# Side-chain substitutions in a minibinder against a PE domain-containing protein

The target was a PE domain-containing protein from *Mycobacteroides*.

Target sequence: MSWRNTASAEAQEALDTLLSTSIDLAVQNLQKSDSFIPFAVTVNAGQEHSLLSGAGEDAKQTIATLERELASQKDDLAAYALAYDTYVAALGSDAIEVRLQHREGAAMTVHAPYSKRGSIVEVGDLIAQSTTRTIW

Starting binder sequence: MLFYFNSEQILLLLLVQYYLKNGYSIEEVKEELKDYDEEEIDRILEFISIQGPNPFEALFNIVEKKFEGASPEEVFLKELEKIEEKRKQ

Computed backbone of the complex, before any changes:
Amino acid sequence: MSWRNTASAEAQEALDTLLSTSIDLAVQNLQKSDSFIPFAVTVNAGQEHSLLSGAGEDAKQTIATLERELASQKDDLAAYALAYDTYVAALGSDAIEVRLQHREGAAMTVHAPYSKRGSIVEVGDLIAQSTTRTIW
Amino acid sequence: MLFYFNSEQILLLLLVQYYLKNGYSIEEVKEELKDYDEEEIDRILEFISIQGPNPFEALFNIVEKKFEGASPEEVFLKELEKIEEKRKQ
Repeated sequence: MSWRNTASAEAQEALDTLLSTSIDLAVQNLQKSDSFIPFAVTVNAGQEHSLLSGAGEDAKQTIATLERELASQKDDLAAYALAYDTYVAALGSDAIEVRLQHREGAAMTVHAPYSKRGSIVEVGDLIAQSTTRTIW
Repeated sequence: MLFYFNSEQILLLLLVQYYLKNGYSIEEVKEELKDYDEEEIDRILEFISIQGPNPFEALFNIVEKKFEGASPEEVFLKELEKIEEKRKQ
């Protein structure tokens, strides 16, 4: 939300697509499990998307591995989203956390608070805040 | 330790999921797709067994934007046809 004032229309569209895809993938996994394996969705300069996913290992280790892989691709990527499950004490809620960065400079963290009853996953209003750039 | 799928591999992943959604067993998927790279199909099946979502509808969003105006099934069949033509040459 705060990132729309400083990003090009192309960058805003890329980040919106990455964000919505990431939340939808996370929700689909949460319908089957109490958590989901961290993953990243990327887009390159040619507008081609890729999916990177862990293999069921420790979540912190998986996130670190994803971060290293994203950094190794920095010359090829236009943007990425890195998604994982978390708990936000200020909200009293579980949340899908999505870290987004665009090559142009936009960097933000989005929380999608959610509740789960069996296979039913309900996502609340998204909360976005600007964050420090990591790979660019 | 990571699974990586580029755009073409995402389309093949969605095709495998399409067959599984239509009631194909793993063995039936392998037989139906025997003309494709066996290692690639095995890697996709391994990923699906770990991740678990039966349809990957969210990934259609990024495929559909690349191929405006086509349904997800049309995109699959079009890309499958391209892959099959390449593999026959």

All structures and binding effects described here were predicted by computation rather than measured.

## The fourth helix and the paired strand

The first step put serine in place of binder Ile62, a fourth-helix residue that rested against target Thr21 and His49. Judged against the parent sequence (the best design so far), the substitution conferred diminished predicted binding and was discarded. Serine made no lasting contact with the target, although binder Pro53 now met target Lys32. A small polar side chain probably left uncovered the surface that isoleucine had buried.

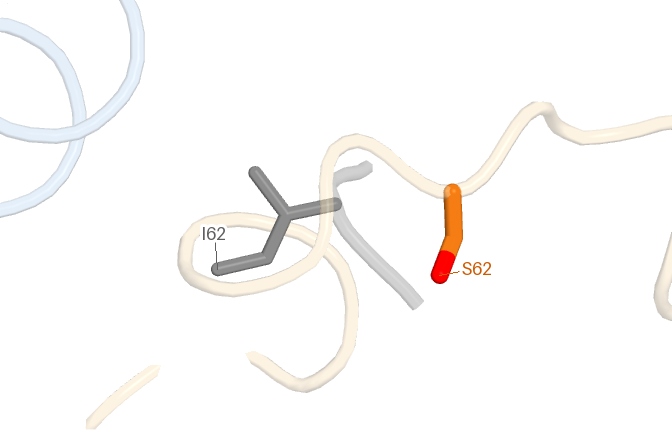
Serine (orange) in place of binder Ile62 (gray), with the old binder laid onto the new pose and no target residue (blue in other close-ups) near enough to draw. Throughout, dashed lines are the polar contacts of just the one model drawn; the text counts only contacts that most of the models share.

Next came leucine in place of Phe5, which lay in the binder's strand and met target Leu51 through both packing and a backbone hydrogen bond. The variant was predicted to be affinity-lowering and was dropped. Both interactions survived, so the contacts did not explain the loss; the flat phenyl ring may simply have fitted better.

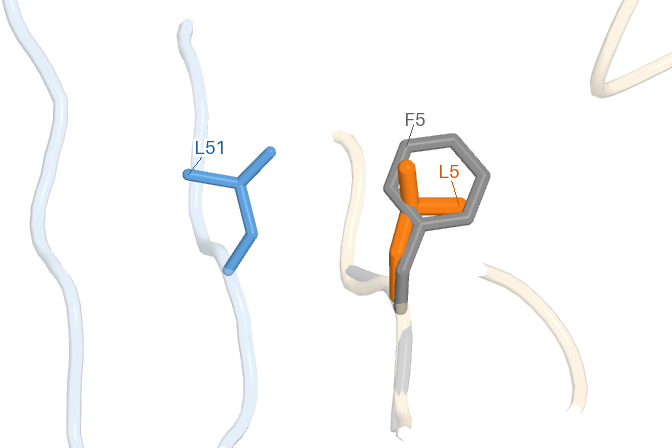
Leucine in place of binder Phe5, beside target Leu51.

Glutamate was then tried in place of Ser7, in the binder's first helix, where both backbone and side chain hydrogen-bonded to the backbone of target His49. So edited, the binder was expected to bind about as strongly, and the parent sequence stood. Glutamate kept only the backbone bond and lay against target Glu48, bringing like charges together. New contacts of binder Leu59 with target Leu51 and binder Asn61 with target Asp24 may have offset this.

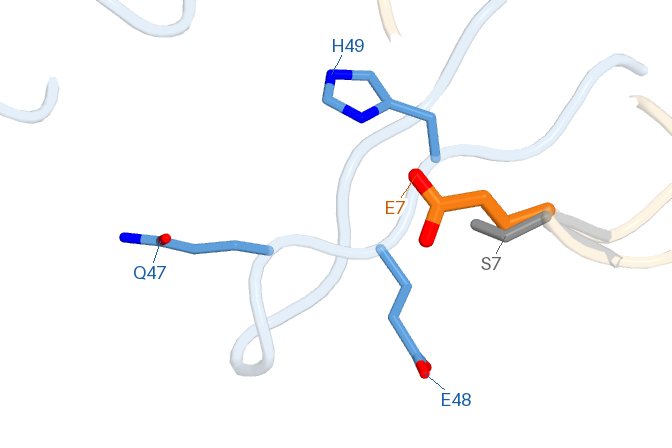
Glutamate in place of binder Ser7, with target Gln47, Glu48 and His49.

## The third helix and the following loop

The fourth step introduced tyrosine in place of Phe56, a binder loop residue that only grazed target Leu25 and Gln28. The prediction was that binding remained essentially unchanged, and phenylalanine was retained. Tyrosine settled more closely against target Leu25, but its added hydroxyl formed no hydrogen bond with the target and apparently offered little.

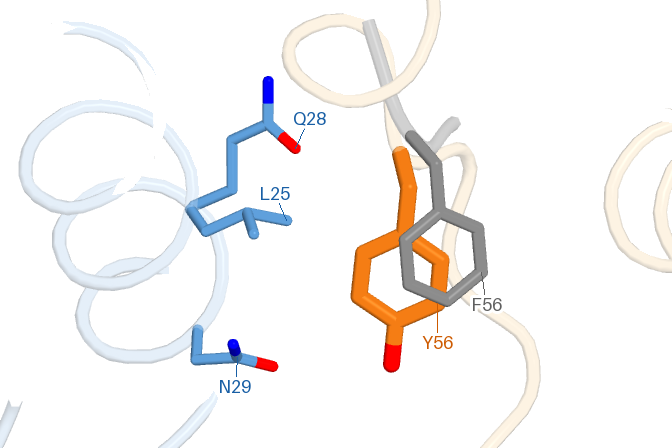
Tyrosine in place of binder Phe56, with target Leu25, Gln28 and Asn29.

In the binder's third helix, leucine was placed at Phe47, whose ring lay against target Ser53. Here modelled binding got worse, and the substitution was not kept. Leucine only skimmed target Ser53 and Gly54, suggesting that it lacked the reach and breadth to cover such small residues.

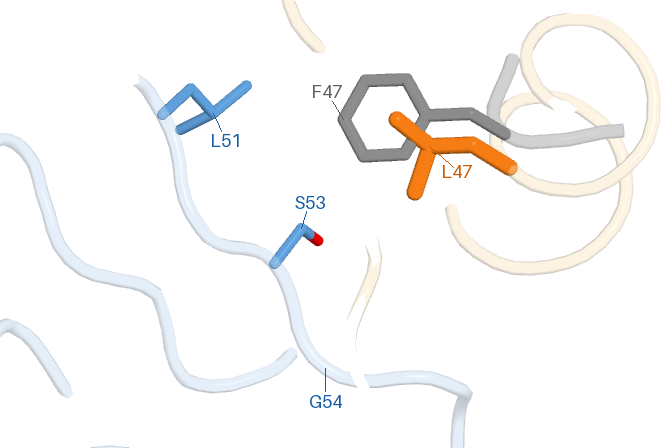
Leucine in place of binder Phe47, with target Leu51, Ser53 and Gly54.

## The amino-terminal segment and the start of the fourth helix

The next step put proline in place of binder Leu2, a loop residue nestled against Thr65, Leu66 and Glu69 on a target helix. Relative to the parent sequence, computed binding was diminished, so leucine stayed. Proline still met target Thr65 and Glu69 but lost Leu66, probably because its compact ring could not extend to this hydrophobic partner.

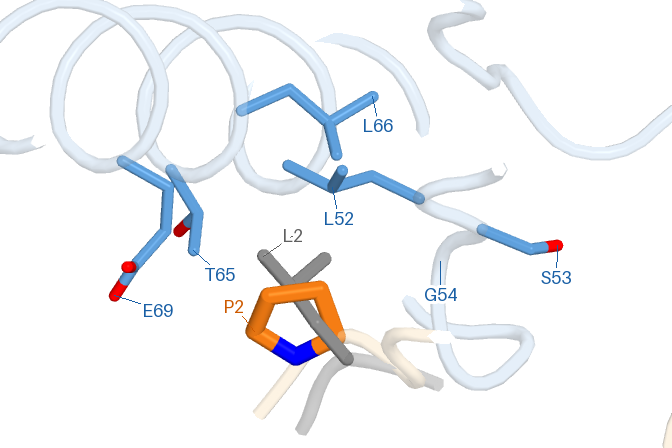
Proline in place of binder Leu2, with target residues including Thr65, Leu66 and Glu69.

Phenylalanine followed in place of binder Leu59, which contacted target Leu25 from the fourth helix. The prediction classed this variant as affinity-lowering, and it was set aside. The ring kept target Leu25 and also reached target Leu51, so lost contact was not the explanation. A bulky, rigid side chain may have been harder to accommodate here.

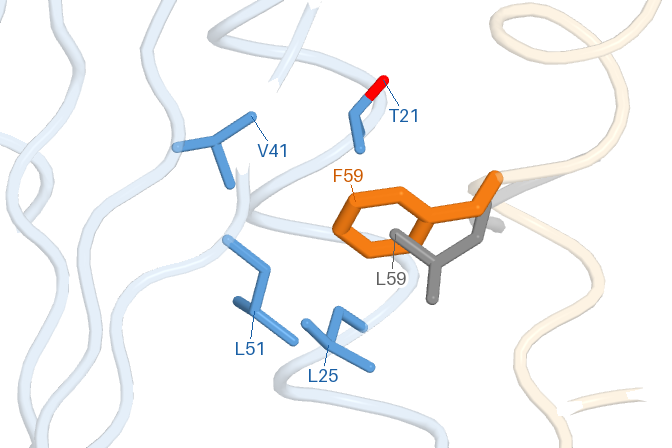
Phenylalanine in place of binder Leu59, with target Thr21, Leu25, Val41 and Leu51.

At the binder's amino terminus, aspartate was tried in place of Met1, which leaned on target Glu57. With this substitution the binder was predicted to bind about as strongly, and the parent sequence was unchanged. Aspartate only brushed target Ser53 to Ala55 and Glu57, while binder Gln51 gained contact with target Ile37 and binder Pro55 with target Leu25. The methionine contact thus appeared dispensable.

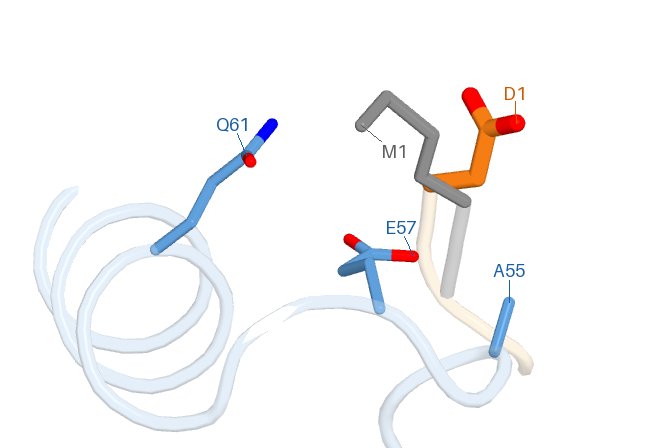
Aspartate in place of binder Met1, with target Ala55, Glu57 and Gln61.

The ninth step put asparagine in place of Phe3, a binder strand residue that paired with the backbone of target Ser53 and covered target Ala55. The expectation from modelling was weaker binding, and the substitution was rejected. Asparagine preserved the pairing and added a hydrogen bond to the backbone of target Gly54, but gave up the packing. A polar bond competing with water probably could not repay the loss of hydrophobic burial.

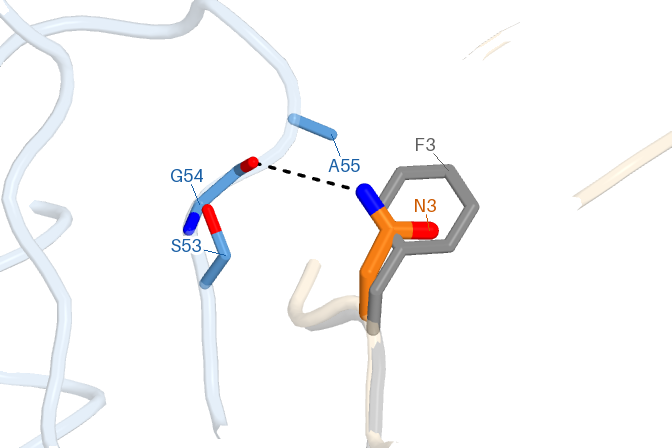
Asparagine in place of binder Phe3, with target Ser53, Gly54 and Ala55.

Proline was next placed at binder Glu57, which began the fourth helix and made only glancing contact with target Gln28. Predicted binding stayed about where it was, and glutamate was kept. Proline touched that glutamine just as lightly, and the backbone bond between binder Ser7 and target His49 disappeared. Proline is often tolerated in a helix's first turn, which may explain the lack of a penalty.

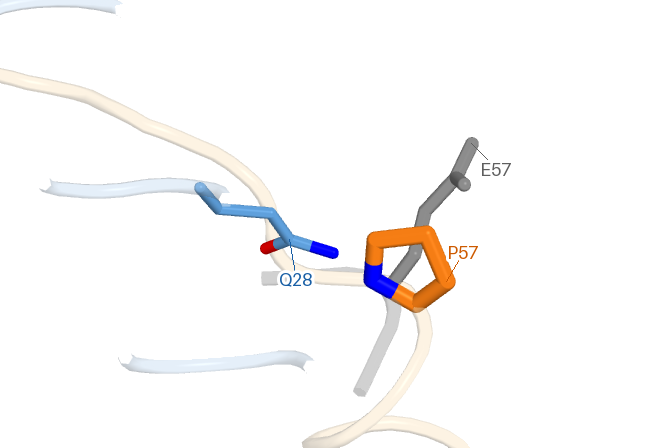
Proline in place of binder Glu57, beside target Gln28.

Leucine was then tried in place of binder Met1, the terminal neighbour of target Glu57. Compared with the parent sequence, it conferred no clear change in predicted binding and was not adopted. Leucine lay against target Ala55 instead. With both an acidic and a hydrophobic replacement tolerated, this side chain seemed to matter little.

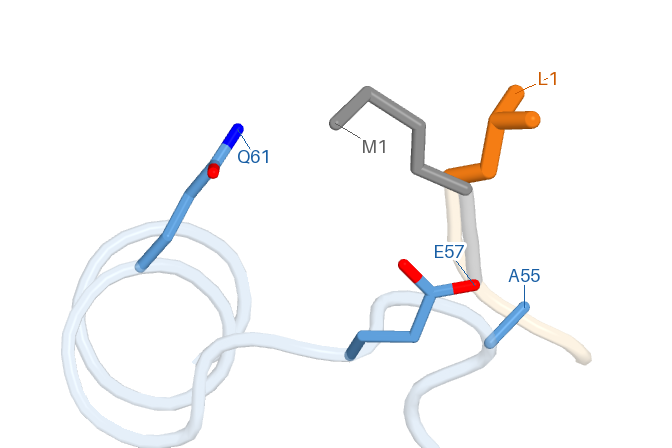
Leucine in place of binder Met1, with target Ala55, Glu57 and Gln61.

The twelfth step put tyrosine in place of binder Leu59, the helical partner of target Leu25. This variant was computed to be affinity-lowering and was discarded. Tyrosine found no stable contact, binder Ala58 parted from target Leu25, and binder Ile62 left target Thr21 and His49, although binder Arg87 gained a salt bridge with target Glu48. Taken with the phenylalanine result, this suggested that aromatic rings fitted poorly, with tyrosine unseating much of the helix.

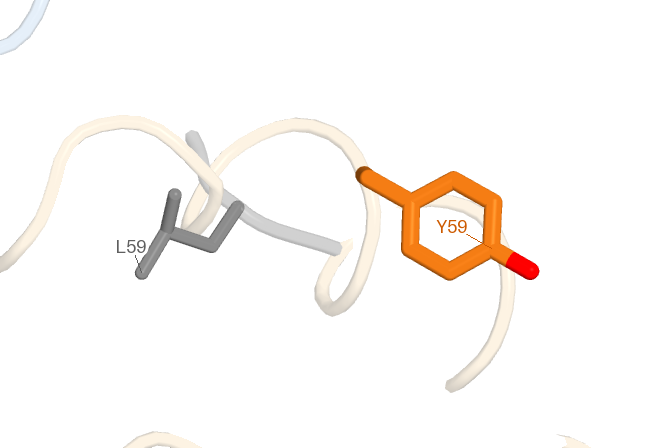
Tyrosine in place of binder Leu59, with the old binder laid onto the new pose and no target residue near enough to draw.

Tyrosine was also tried in place of binder Phe5, the strand residue paired with and packed against target Leu51. So altered, the binder was expected to bind less strongly, and phenylalanine remained. Both interactions persisted, while binder Gln51 reached target Ile37 and binder Lys65 reached target His49. The contacts again gave no explanation, but the site may have required both an aromatic shape and a nonpolar tip.

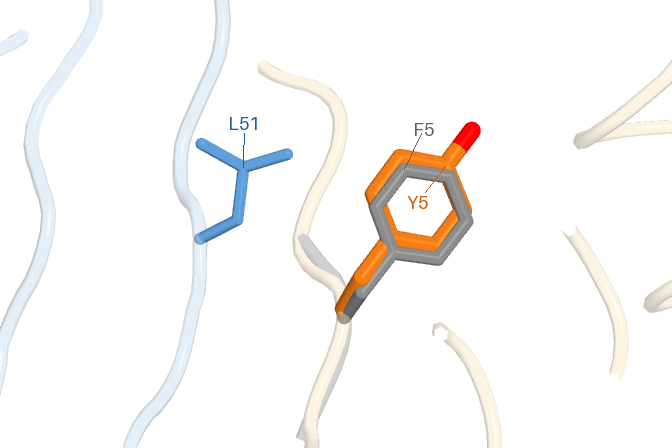
Tyrosine in place of binder Phe5, beside target Leu51.

## The surface facing the target helix from Thr21 to Lys32

The following step put glycine in place of binder Pro55, which lay in the loop before the fourth helix and scarcely reached target Gln28. The prediction was that this strengthened binding, and the variant became the parent sequence. Glycine itself only grazed target Leu25 and Gln28, but the backbones of binder Gln51 and Asn54 gained hydrogen bonds to target Lys32. Removing the proline ring probably freed the loop to turn its carbonyl groups toward the lysine.

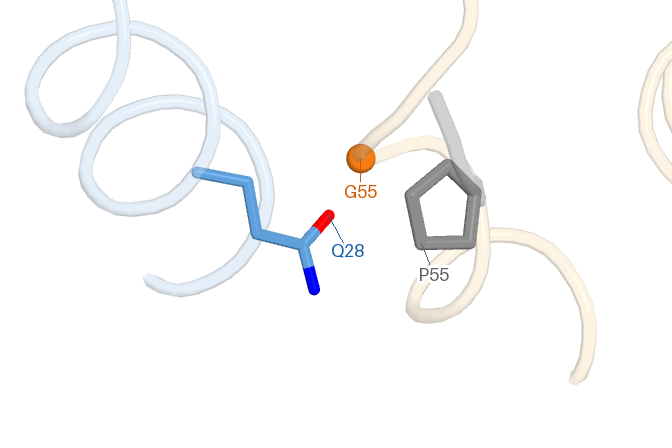
Glycine in place of binder Pro55, beside target Gln28.

On this Gly55 background, leucine was introduced in place of binder Ile62, which contacted target Thr21 and His49. Modelled binding got better, and the substitution joined the parent sequence. Leucine kept both contacts and added target Val41. Binder Asn61 also gained a hydrogen bond to target Thr21, whereas binder Lys66 lost a salt bridge with target Glu48. Branching farther from the backbone probably let the same hydrophobic volume sit deeper in the site.

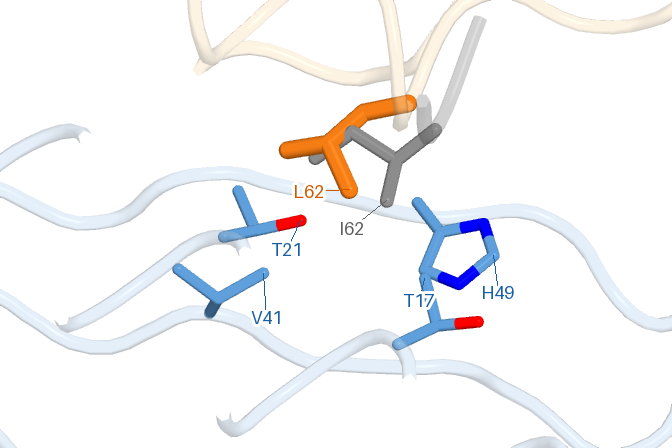
Leucine in place of binder Ile62, with target Thr17, Thr21, Val41 and His49.

Leucine was then tried in place of binder Phe56, the loop residue lightly touching target Leu25 and Gln28. Judged against the parent sequence, it conferred diminished predicted binding and was dropped. Its own contacts were similarly faint, but binder Gln51 exchanged its hydrogen bond to target Ser53 for one to target Asn29. Since tyrosine had been tolerated earlier, an aromatic ring may have helped to position the loop.

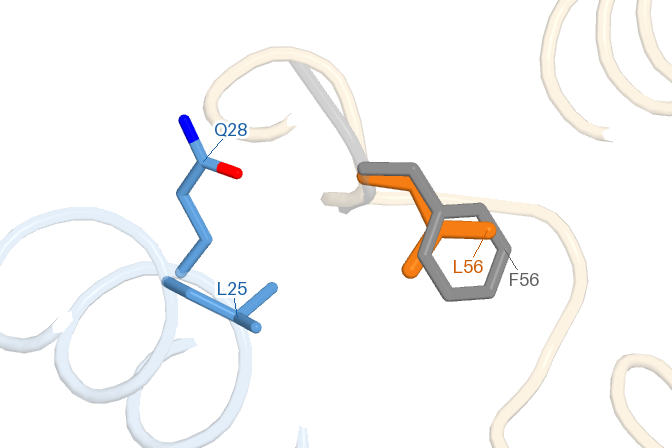
Leucine in place of binder Phe56, with target Leu25 and Gln28.

## The interface as a whole

The best design carried glycine in place of Pro55 and leucine in place of Ile62. It was predicted to bind far better than the starting design, and its interface was modelled with confidence.

Final binder sequence: MLFYFNSEQILLLLLVQYYLKNGYSIEEVKEELKDYDEEEIDRILEFISIQGPNGFEALFNLVEKKFEGASPEEVFLKELEKIEEKRKQ

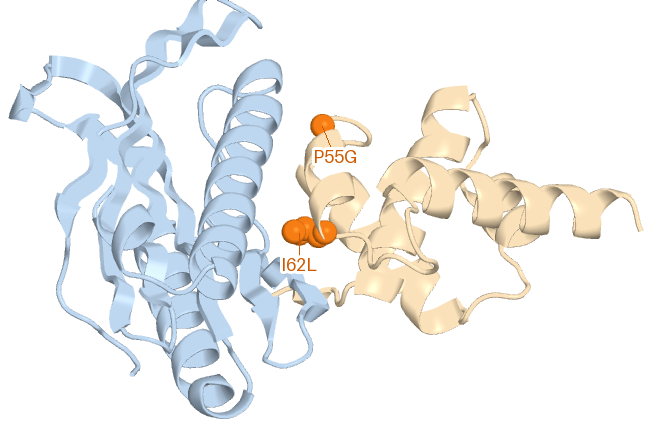
The final complex, with the target pale blue, the binder pale orange and the substituted positions, Gly55 and Leu62, as orange spheres.

The predictions favoured a binder strand paired with the backbone of target Leu51 and Ser53 and surrounded by large nonpolar side chains. Binder Leu2 reached target Leu66, and phenylalanine was preferred at binder positions 3, 5 and 47. Binder Tyr4, never varied, engaged target Ser50 and Leu52. Every smaller or more polar replacement tried at positions 2, 3, 5 and 47 lowered predicted binding.

Along the fourth helix, the predictions favoured aliphatic side chains: leucine at binder position 59, and leucine at 62 against target Thr21, Val41 and His49. Aromatic rings at 59 and serine at 62 were best avoided. The preceding loop did best with an aromatic residue at 56 and glycine at 55, with nearby backbone groups bonded to target Lys32. Binder positions 1, 7 and 57 tolerated the substitutions tried, with no predicted gain.